User: The target is a DUF2255 family protein from a Gammaproteobacteria bacterium.

Target sequence: MGALRRCLTTVNCVVLPTVLLLGCNADFVPLPGGALTGRVALPLADWSAIGKHEVIRLETNPAEPYSVKLWIVERGAALYVHAGANRTAWVAHMEADSNVKVLMGEALYELSADRVTRQDEFDAFANDYEAKYGTRPRNENVSEAYVYRLRPRN

Starting binder: QMSAVFQELKRRVEKGEQLAHEEVAQFLEEMSKEEQAIMIGILLLNGYKTKEVEAIIRMLKAQ

Modelled complex:
């Protein structure tokens, strides 16, 4: 029984706990993407032209791109995305940098994200959300919900 | 045996967290059909209306 083999075994045990911690973190994180690839397109003046398109990918955080699949509501020149009451990573990104991209099919739209803060704009969104998805959002207080309006960049 | 994603959504729903329909749909995408059926029951028992569950199911199918 060599003492040197026991020392090597001890080092391996320390490494194993570190790997397990990284694995556990990965299990609970949604699998976001990185930078979106698509054909850059001009934003629409009226998004009703997309019909009943429901799902997009949103890219936030331009310095280190982060992307997620989201459901949308279109209203005229704007697209809306919604996180309910949860301050998600992409909400935090848009609060820090309003520059976003939306991938819809092969088209990549360069947009600016601003939080909806007026109750009347939220109520209009909620009506269109209900028309599109069949129910109203669970939290209808604009101050407690994260809804973002995506529009052409200035 | 229920997955980690099932147990996490169950915990948040039973705790009374106000999850968006989109967020619930994202959790459900990671579950088996059997887990999804059980979770629908849990949602209904925890204050989700029938129309809300129907919307979540529609979102799940929109892939």
């Amino acid at each position: 029984m060599g003492a040197l083999r026991r020392c090597l075994t001890t080092v391996n045990c320390v490494v194993l706990p570190t790997v397990l911690l990284l694995g556990c973190n990965a299990d609970f994180v949604p699998l976001p993407g990185g930078a979106l690839t698509g054909r850059v397109a001009l934003p629409l003046a009226d998004w009703s032209a997309i019909g009943k398109h429901e799902v997009i990918r949103l890219e936030t955080n331009p310095a280190e791109p982060y992307s997620v699949k989201l459901w949308i509501v279109e209203r005229g020149a704007a697209l809306y995305v919604h996180a309910g009451a949860n301050r998600t990573a992409w909400v935090a990104h848009m609060e820090a940098d309003s520059n976003v991209k939306v991938l819809m099919g092969e088209a990549l739209y360069e947009l600016s994200a601003d939080r909806v803060t007026r109750q009347d704009e939220f109520d209009a969104f909620a009506n269109d959300y209900e028309a599109k998805y069949g129910t109203r959002p669970r939290n209808e207080n604009v101050s407690e919900a994260y809804v973002y309006r995506l529009r052409p960049r200035n | 045996q229920m997955s980690a994603v099932f147990q996490e959504l169950k915990r948040r729903v039973e705790k009374g967290e106000q999850l968006a329909h989109e967020e619930v749909a994202q959790f459900l995408e990671e579950m088996s059909k059997e887990e999804q059926a059980i979770m629908i029951g849990i949602l209904l028992l925890n204050g989700y209306k029938t129309k809300e569950v129907e919307a979540i199911i529609r979102m799940l199918k929109a892939q």

All structures and binding effects here are model predictions, with no experiment behind them.

What does E52M do? The binder's Glu52, in helix 4, rests against the target's Thr135 and Arg138 and forms a salt bridge with the arginine.

Advisor: Predicted affinity decreases sharply, and the mutant has no reliable docked position. Methionine is similar in length but uncharged, so the loss of the salt bridge is the likely cause.

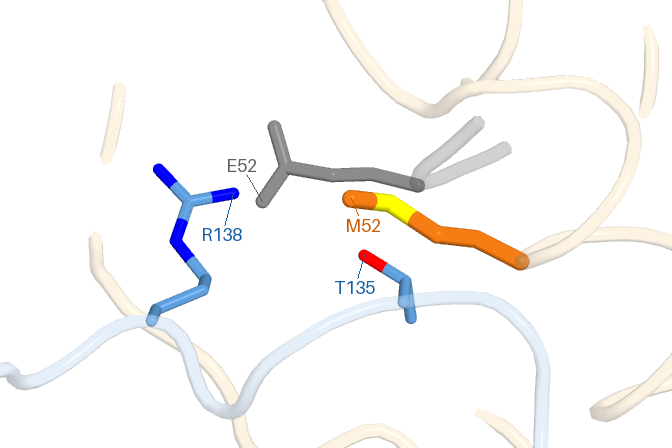
E52M beside the target's Thr135 and Arg138, with the old side chain gray, the new one orange and target residues blue. Dashes in these pictures mark polar contacts in a single prediction; the discussion ignores those that don't recur across predictions.

User: What about L19F, A20M and E22A together? The binder's loop residues Leu19 and Ala20 only graze the target. Its Glu22, in helix 2, lies against the target's Trp71, His82 and Tyr129, hydrogen bonding to the latter two.

Advisor: The combination is computed to be strongly unfavorable, leaving the binding mode uncertain. Alanine cannot make those hydrogen bonds, and the bulkier loop may crowd the target, but these effects cannot be separated.

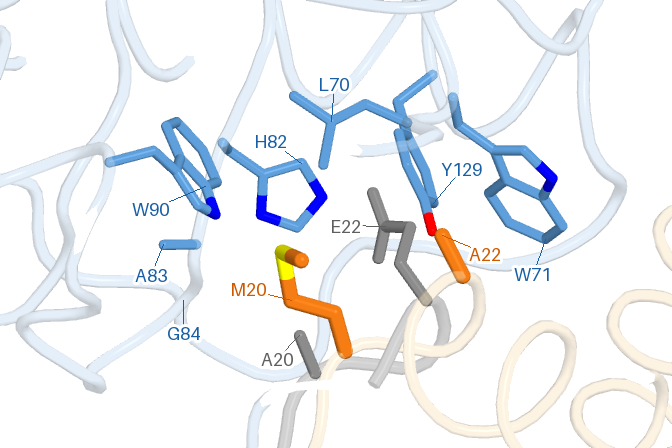
A20M and E22A with target residues including Trp71, His82 and Tyr129.

User: And R12K, Y48F and M59L? On the binder, Arg12 in helix 1 brushes the target's Asn86, and loop residue Tyr48 leans on its Arg138. Met59 in helix 4 contacts the target's Trp71, Tyr129 and Tyr133, with a backbone hydrogen bond to Trp71.

Advisor: Predicted affinity decreases. The binder shifts, Lys12 makes no lasting contact, and Phe48 still meets Arg138. Leu59 keeps only the packing on Trp71. A shorter, branched side chain may fill this aromatic patch less well, though the other swaps could contribute.

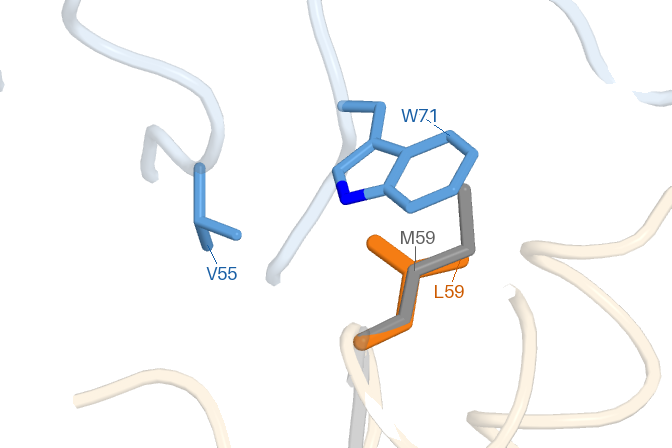
M59L near the target's Val55 and Trp71, with the old binder overlaid on the new pose.

User: How does L19M fare? The binder's Leu19 sits at the fringe of the target's Asn86 and Arg138.

Advisor: This swap is computed to be unfavorable. Met19 is just as peripheral, but the binder's Glu22 loses its hydrogen bond to the target's His82 and its packing on Tyr129. Leucine may help position the loop leading into helix 2.

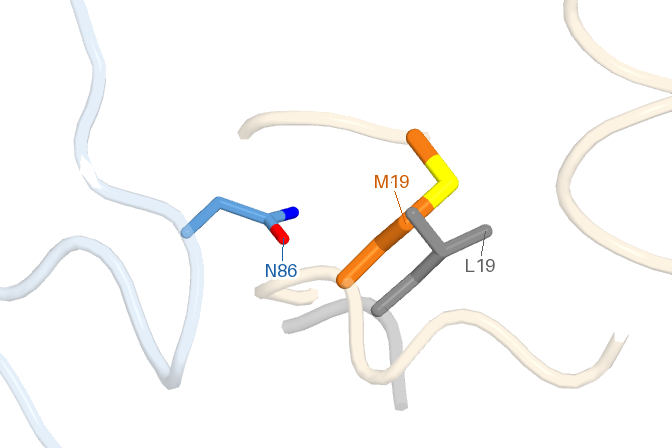
L19M beside the target's Asn86.

User: What happens with E29P, E52I and Q63F? The binder's Glu29, in helix 2, forms a salt bridge with the target's Lys69, to which its terminal Gln63 hydrogen bonds. Glu52 pairs with the target's Arg138.

Advisor: There is a large decrease in predicted affinity, and no dependable pose emerges. Both salt bridges become impossible, phenylalanine lacks the amide, and proline tends to break helices. Removing the charge at 52 may be enough, judging by E52M.

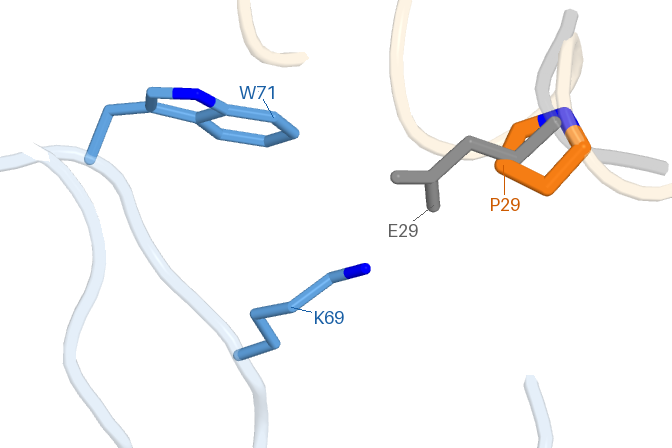
E29P near the target's Lys69 and Trp71, with the mutant overlaid on the baseline pose.

User: What about Q18D? The binder's Gln18, in the loop before helix 2, makes only glancing contact with the target's Ala85 and Arg138.

Advisor: Predicted affinity increases, and this mutant becomes the baseline. Asp18 settles against Ala85 and hydrogen bonds to the target's Asn139, while the binder's Glu29 gains contact with the target's Trp71. A short hydrogen-bond acceptor seems to suit this spot, and its negative charge may complement Arg138.

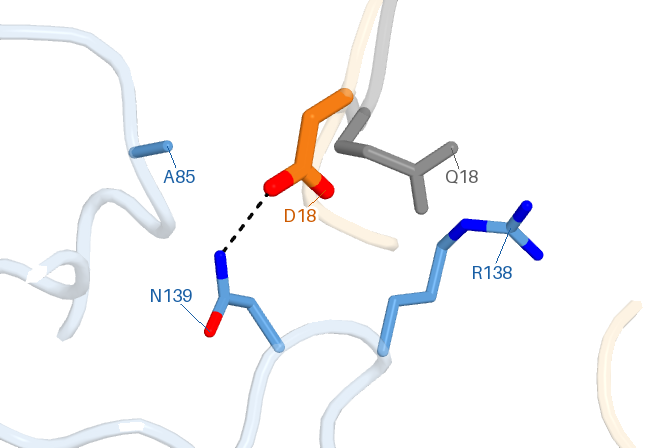
Q18D among the target's Ala85, Arg138 and Asn139.

User: And L19E, next door? The binder's Leu19 now just skims the target's Arg138.

Advisor: It is computed to be highly unfavorable. Glu19 hydrogen bonds to the target's Asn86, and the binder's Asp18 gains a salt bridge with Arg138. However, the binder's Glu23 loses its own bond to Asn86, and Glu22 stops packing on the target's His82 and Tyr129. As with methionine, replacing leucine appears to unsettle helix 2.

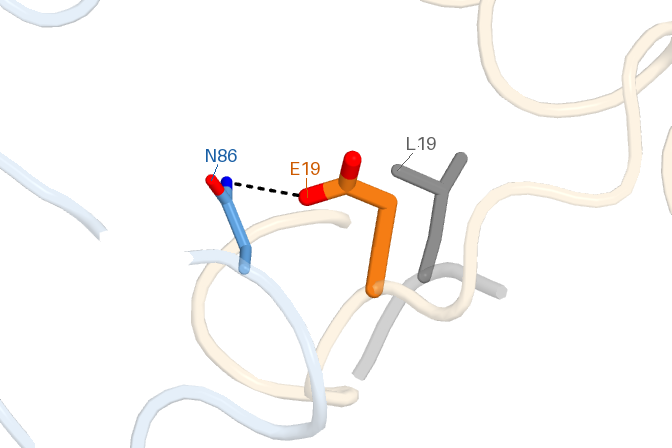
L19E beside the target's Asn86.

User: What does V53I do? The binder's Val53, in helix 4, has no persistent contact with the target.

Advisor: Predicted affinity is essentially unchanged, so the baseline stays. Ile53 also stays clear of the target, which probably explains why the extra carbon matters little.

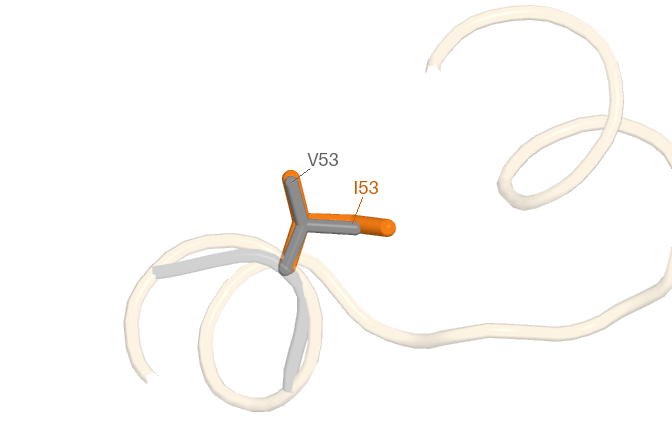
V53I, with no target residue near enough to show.

User: How about E8G, R12L and Q26N? In the binder's helix 1, Glu8 grazes the target's Phe28 and Arg12 its Asn86. Gln26, in helix 2, hydrogen bonds to the backbone of the target's Lys69 and lies against Trp71.

Advisor: Together they decrease predicted affinity. Gly8 remains marginal, Leu12 has no stable contact, and Asn26 keeps the hydrogen bond without the Trp71 packing. The binder's Glu22 also stops packing on the target's His82 and Tyr129. Glycine may weaken helix 1, but no single swap can be blamed.

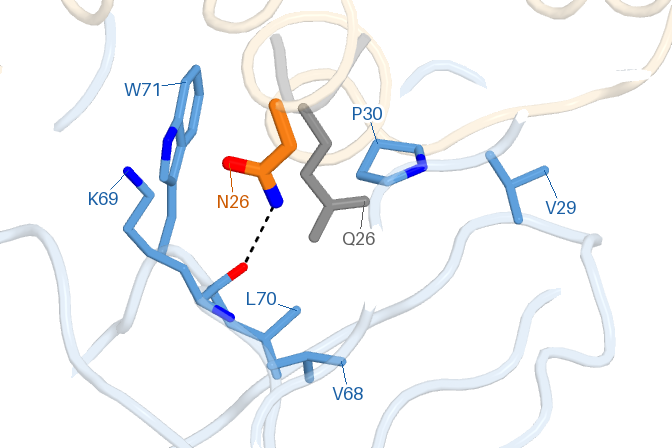
Q26N with target residues including Lys69, Leu70 and Trp71.

User: And A25S? The binder's Ala25, in helix 2, sits against the target's Trp71.

Advisor: The swap is computed to be unfavorable. Ser25 hardly reaches the ring, and the binder's Glu22 loses its packing on the target's His82 and its hold on Tyr129. In this setting, a methyl group probably suits the aromatic surface better than a hydroxyl.

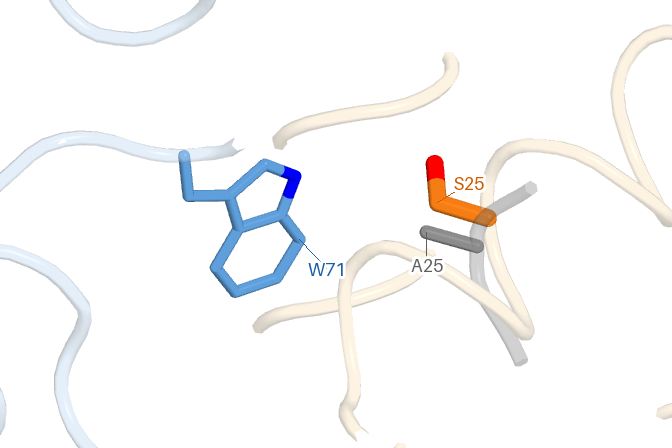
A25S beside the target's Trp71.

User: What about Q63N? In the current baseline, the binder's Gln63 only brushes the target's His53 and Val55.

Advisor: Predicted affinity decreases steeply. Asn63 still grazes Val55, and the contacts do not explain so large an effect.

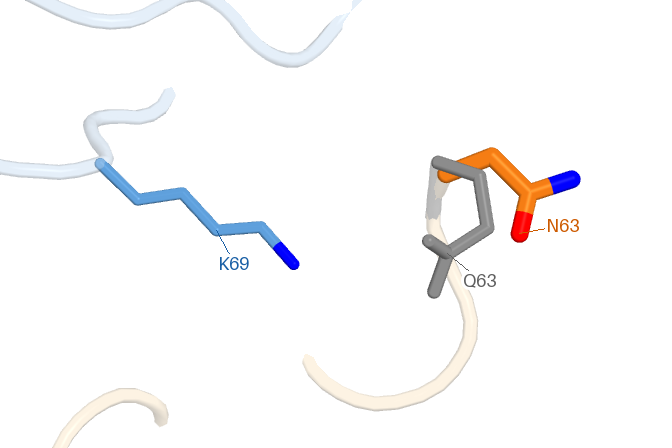
Q63N near the target's Lys69.

User: How does Q26L fare? The binder's Gln26 still bonds to the backbone of the target's Lys69 and rests on Trp71.

Advisor: This mutant shows a decrease in predicted affinity. Leu26 packs against both residues, but its side chain cannot hydrogen bond. The binder's Glu22 also loses packing on the target's His82. Nonpolar contact apparently cannot replace an amide's bond to the target backbone.

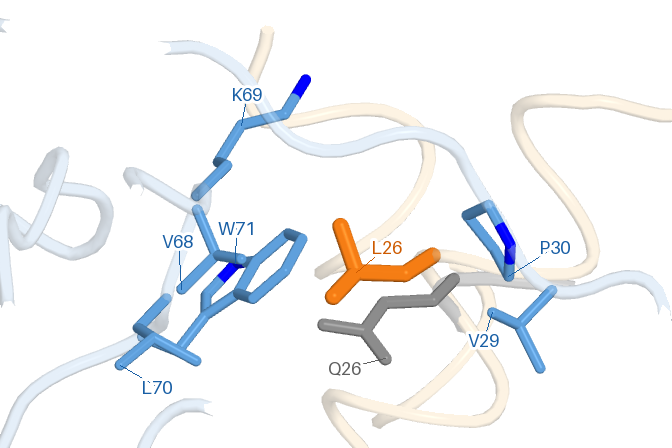
Q26L with target residues including Lys69, Leu70 and Trp71.

User: And H21W? The binder's His21, in helix 2, hydrogen bonds to the target's Tyr129 and nestles against Pro137 and Arg138.

Advisor: It is computed to be very unfavorable, with no convincing complex. Tryptophan is probably too large for this niche and unlikely to reproduce histidine's hydrogen-bond geometry.

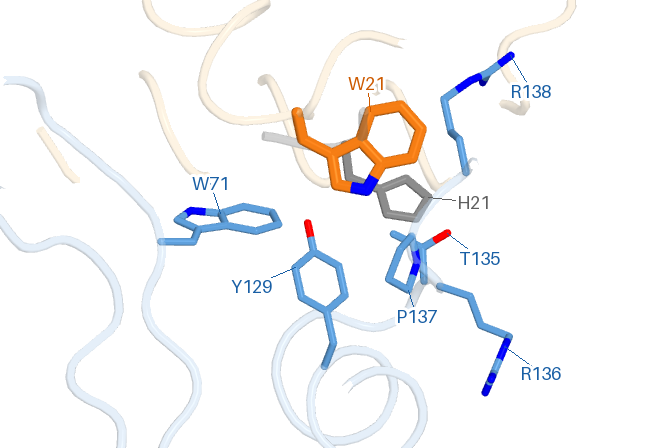
H21W with target residues including Tyr129, Pro137 and Arg138.

User: What does A55V do? The binder's Ala55, in helix 4, lies against the target's Thr135.

Advisor: Predicted affinity decreases greatly, and the binder's placement becomes uncertain. The helix may approach too closely here to accommodate a branched side chain, and valine is also a poorer helix former.

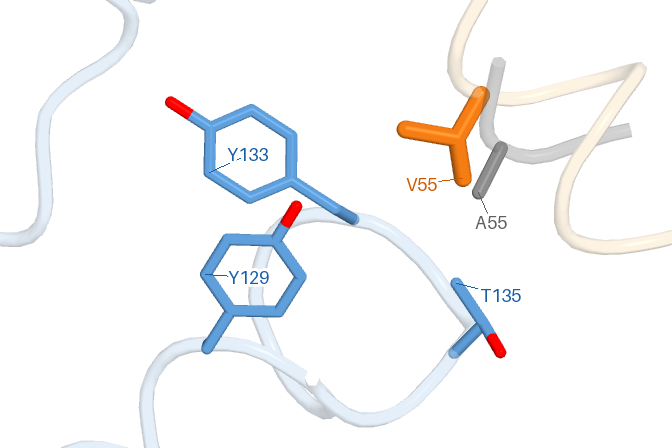
A55V near the target's Tyr129, Tyr133 and Thr135.

User: What about E22D, A25S and K51Q together? The binder's Glu22 contacts the target's Trp71, His82 and Tyr129, Ala25 rests on Trp71, and Lys51 in helix 4 skims the target's Gly134 and Thr135.

Advisor: The set is computed to be favorable, and all three swaps enter the baseline. Asp22 gives up the bonds to His82 and Tyr129, instead packing on the target's Leu70 and Trp71 and hydrogen bonding to the Trp71 backbone. Ser25 and Gln51 touch only lightly. The binder's Asp18 gains a salt bridge with the target's Arg138, while Gln26 leaves Trp71.

Since A25S alone decreases predicted affinity, the other swaps seem to offset it or change its setting. The new backbone bond is a plausible contributor, but E22D is not isolated here.

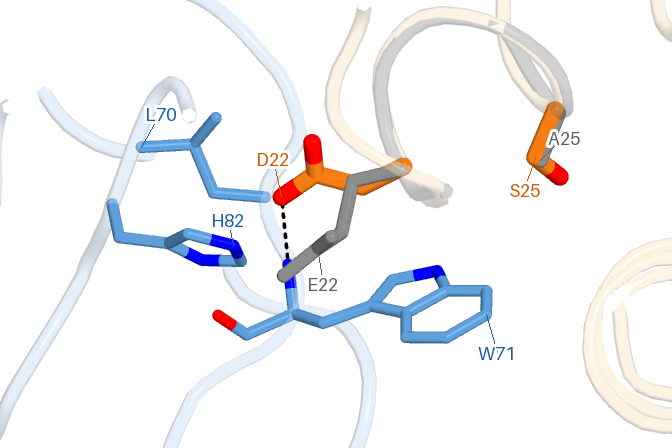
E22D and A25S near the target's Leu70, Trp71 and His82, with the old binder overlaid on the new pose.

User: And S25E, G47L and A55S? The binder's Ser25 grazes the target's Trp71, loop residue Gly47 grazes its Arg138, and Ala55 rests on its Thr135.

Advisor: A large decrease in predicted affinity follows, without a trustworthy pose. Glutamate may crowd Trp71, leucine may strain a loop shaped around glycine, and serine makes a close contact polar. Any of these could be responsible.

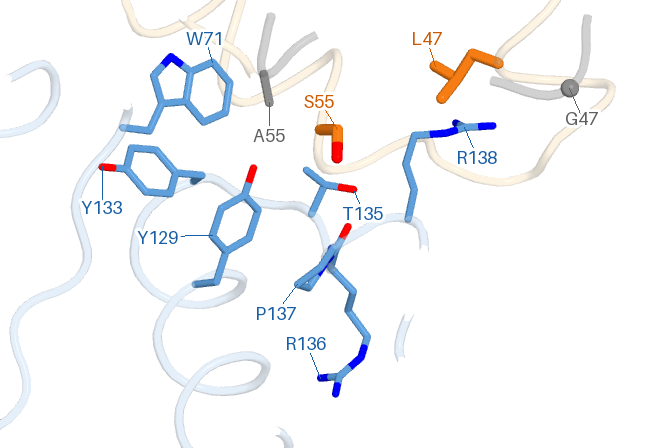
A55S and G47L near the target's Tyr133, Thr135 and Arg138, with the mutant overlaid on the baseline pose.

User: What does Q26N do alone? The binder's Gln26 now holds the target only through its hydrogen bond to the Lys69 backbone.

Advisor: Predicted affinity increases, and the swap is kept. Asn26 makes the same bond, perhaps with less flexibility to give up, though the contacts show no clear cause. Unlike in the earlier mutant containing Q26N, there is no Trp71 packing to lose, and helix 1 is unaltered.

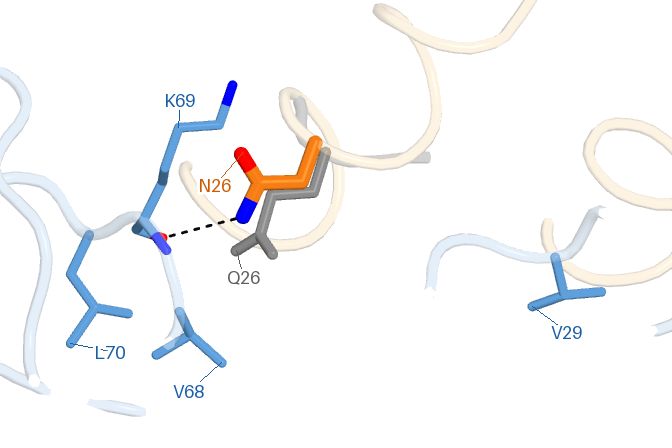
Q26N near the target's Val29, Val68, Lys69 and Leu70.

User: Which design is best overall, and what does this target want from a binder?

Advisor: The best carries Q18D, E22D, A25S, Q26N and K51Q. Its predicted affinity is far higher than the starting binder's, and its interface is modelled with confidence.

Final binder: QMSAVFQELKRRVEKGEDLAHDEVSNFLEEMSKEEQAIMIGILLLNGYKTQEVEAIIRMLKAQ

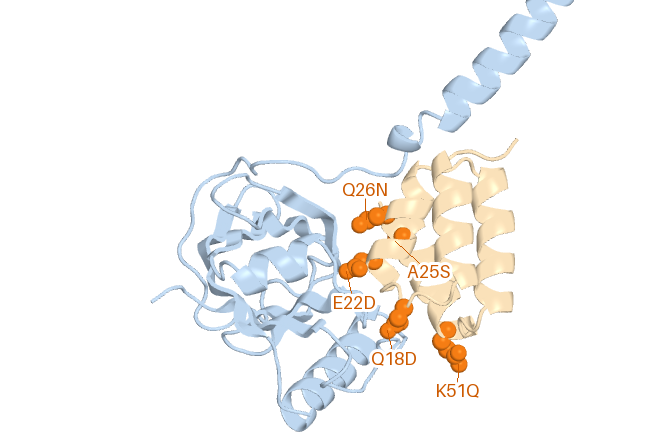
The final complex, with the target pale blue, the binder pale orange and the side chains that differ from the start as orange spheres.

The predictions favor acidic binder residues facing the target's basic ones: Asp18 and Glu52 at Arg138, and Glu29 at Lys69. They also favor short polar side chains that reach the target's backbone, with Asp18 at Ala85, Asp22 at Trp71 and Asn26 at Lys69, although the evidence for Asp22 comes from a combined mutant.

Around the target's aromatic patch, the favored binder keeps His21 bonded to Tyr129 and flexible Met59 against Trp71 and Tyr133, with a small Ala55 facing Thr135. It also retains Leu19, despite little direct contact, and Gln63, which bonds to the target's Lys69 in the final model.

The predictions argue against bulk at binder positions 21 and 55, losing the charge at 52, a nonpolar side chain at 26, replacing Leu19 and shortening Gln63. Serine at 25 is favored only in company, so each swap needs judging alongside its neighbors.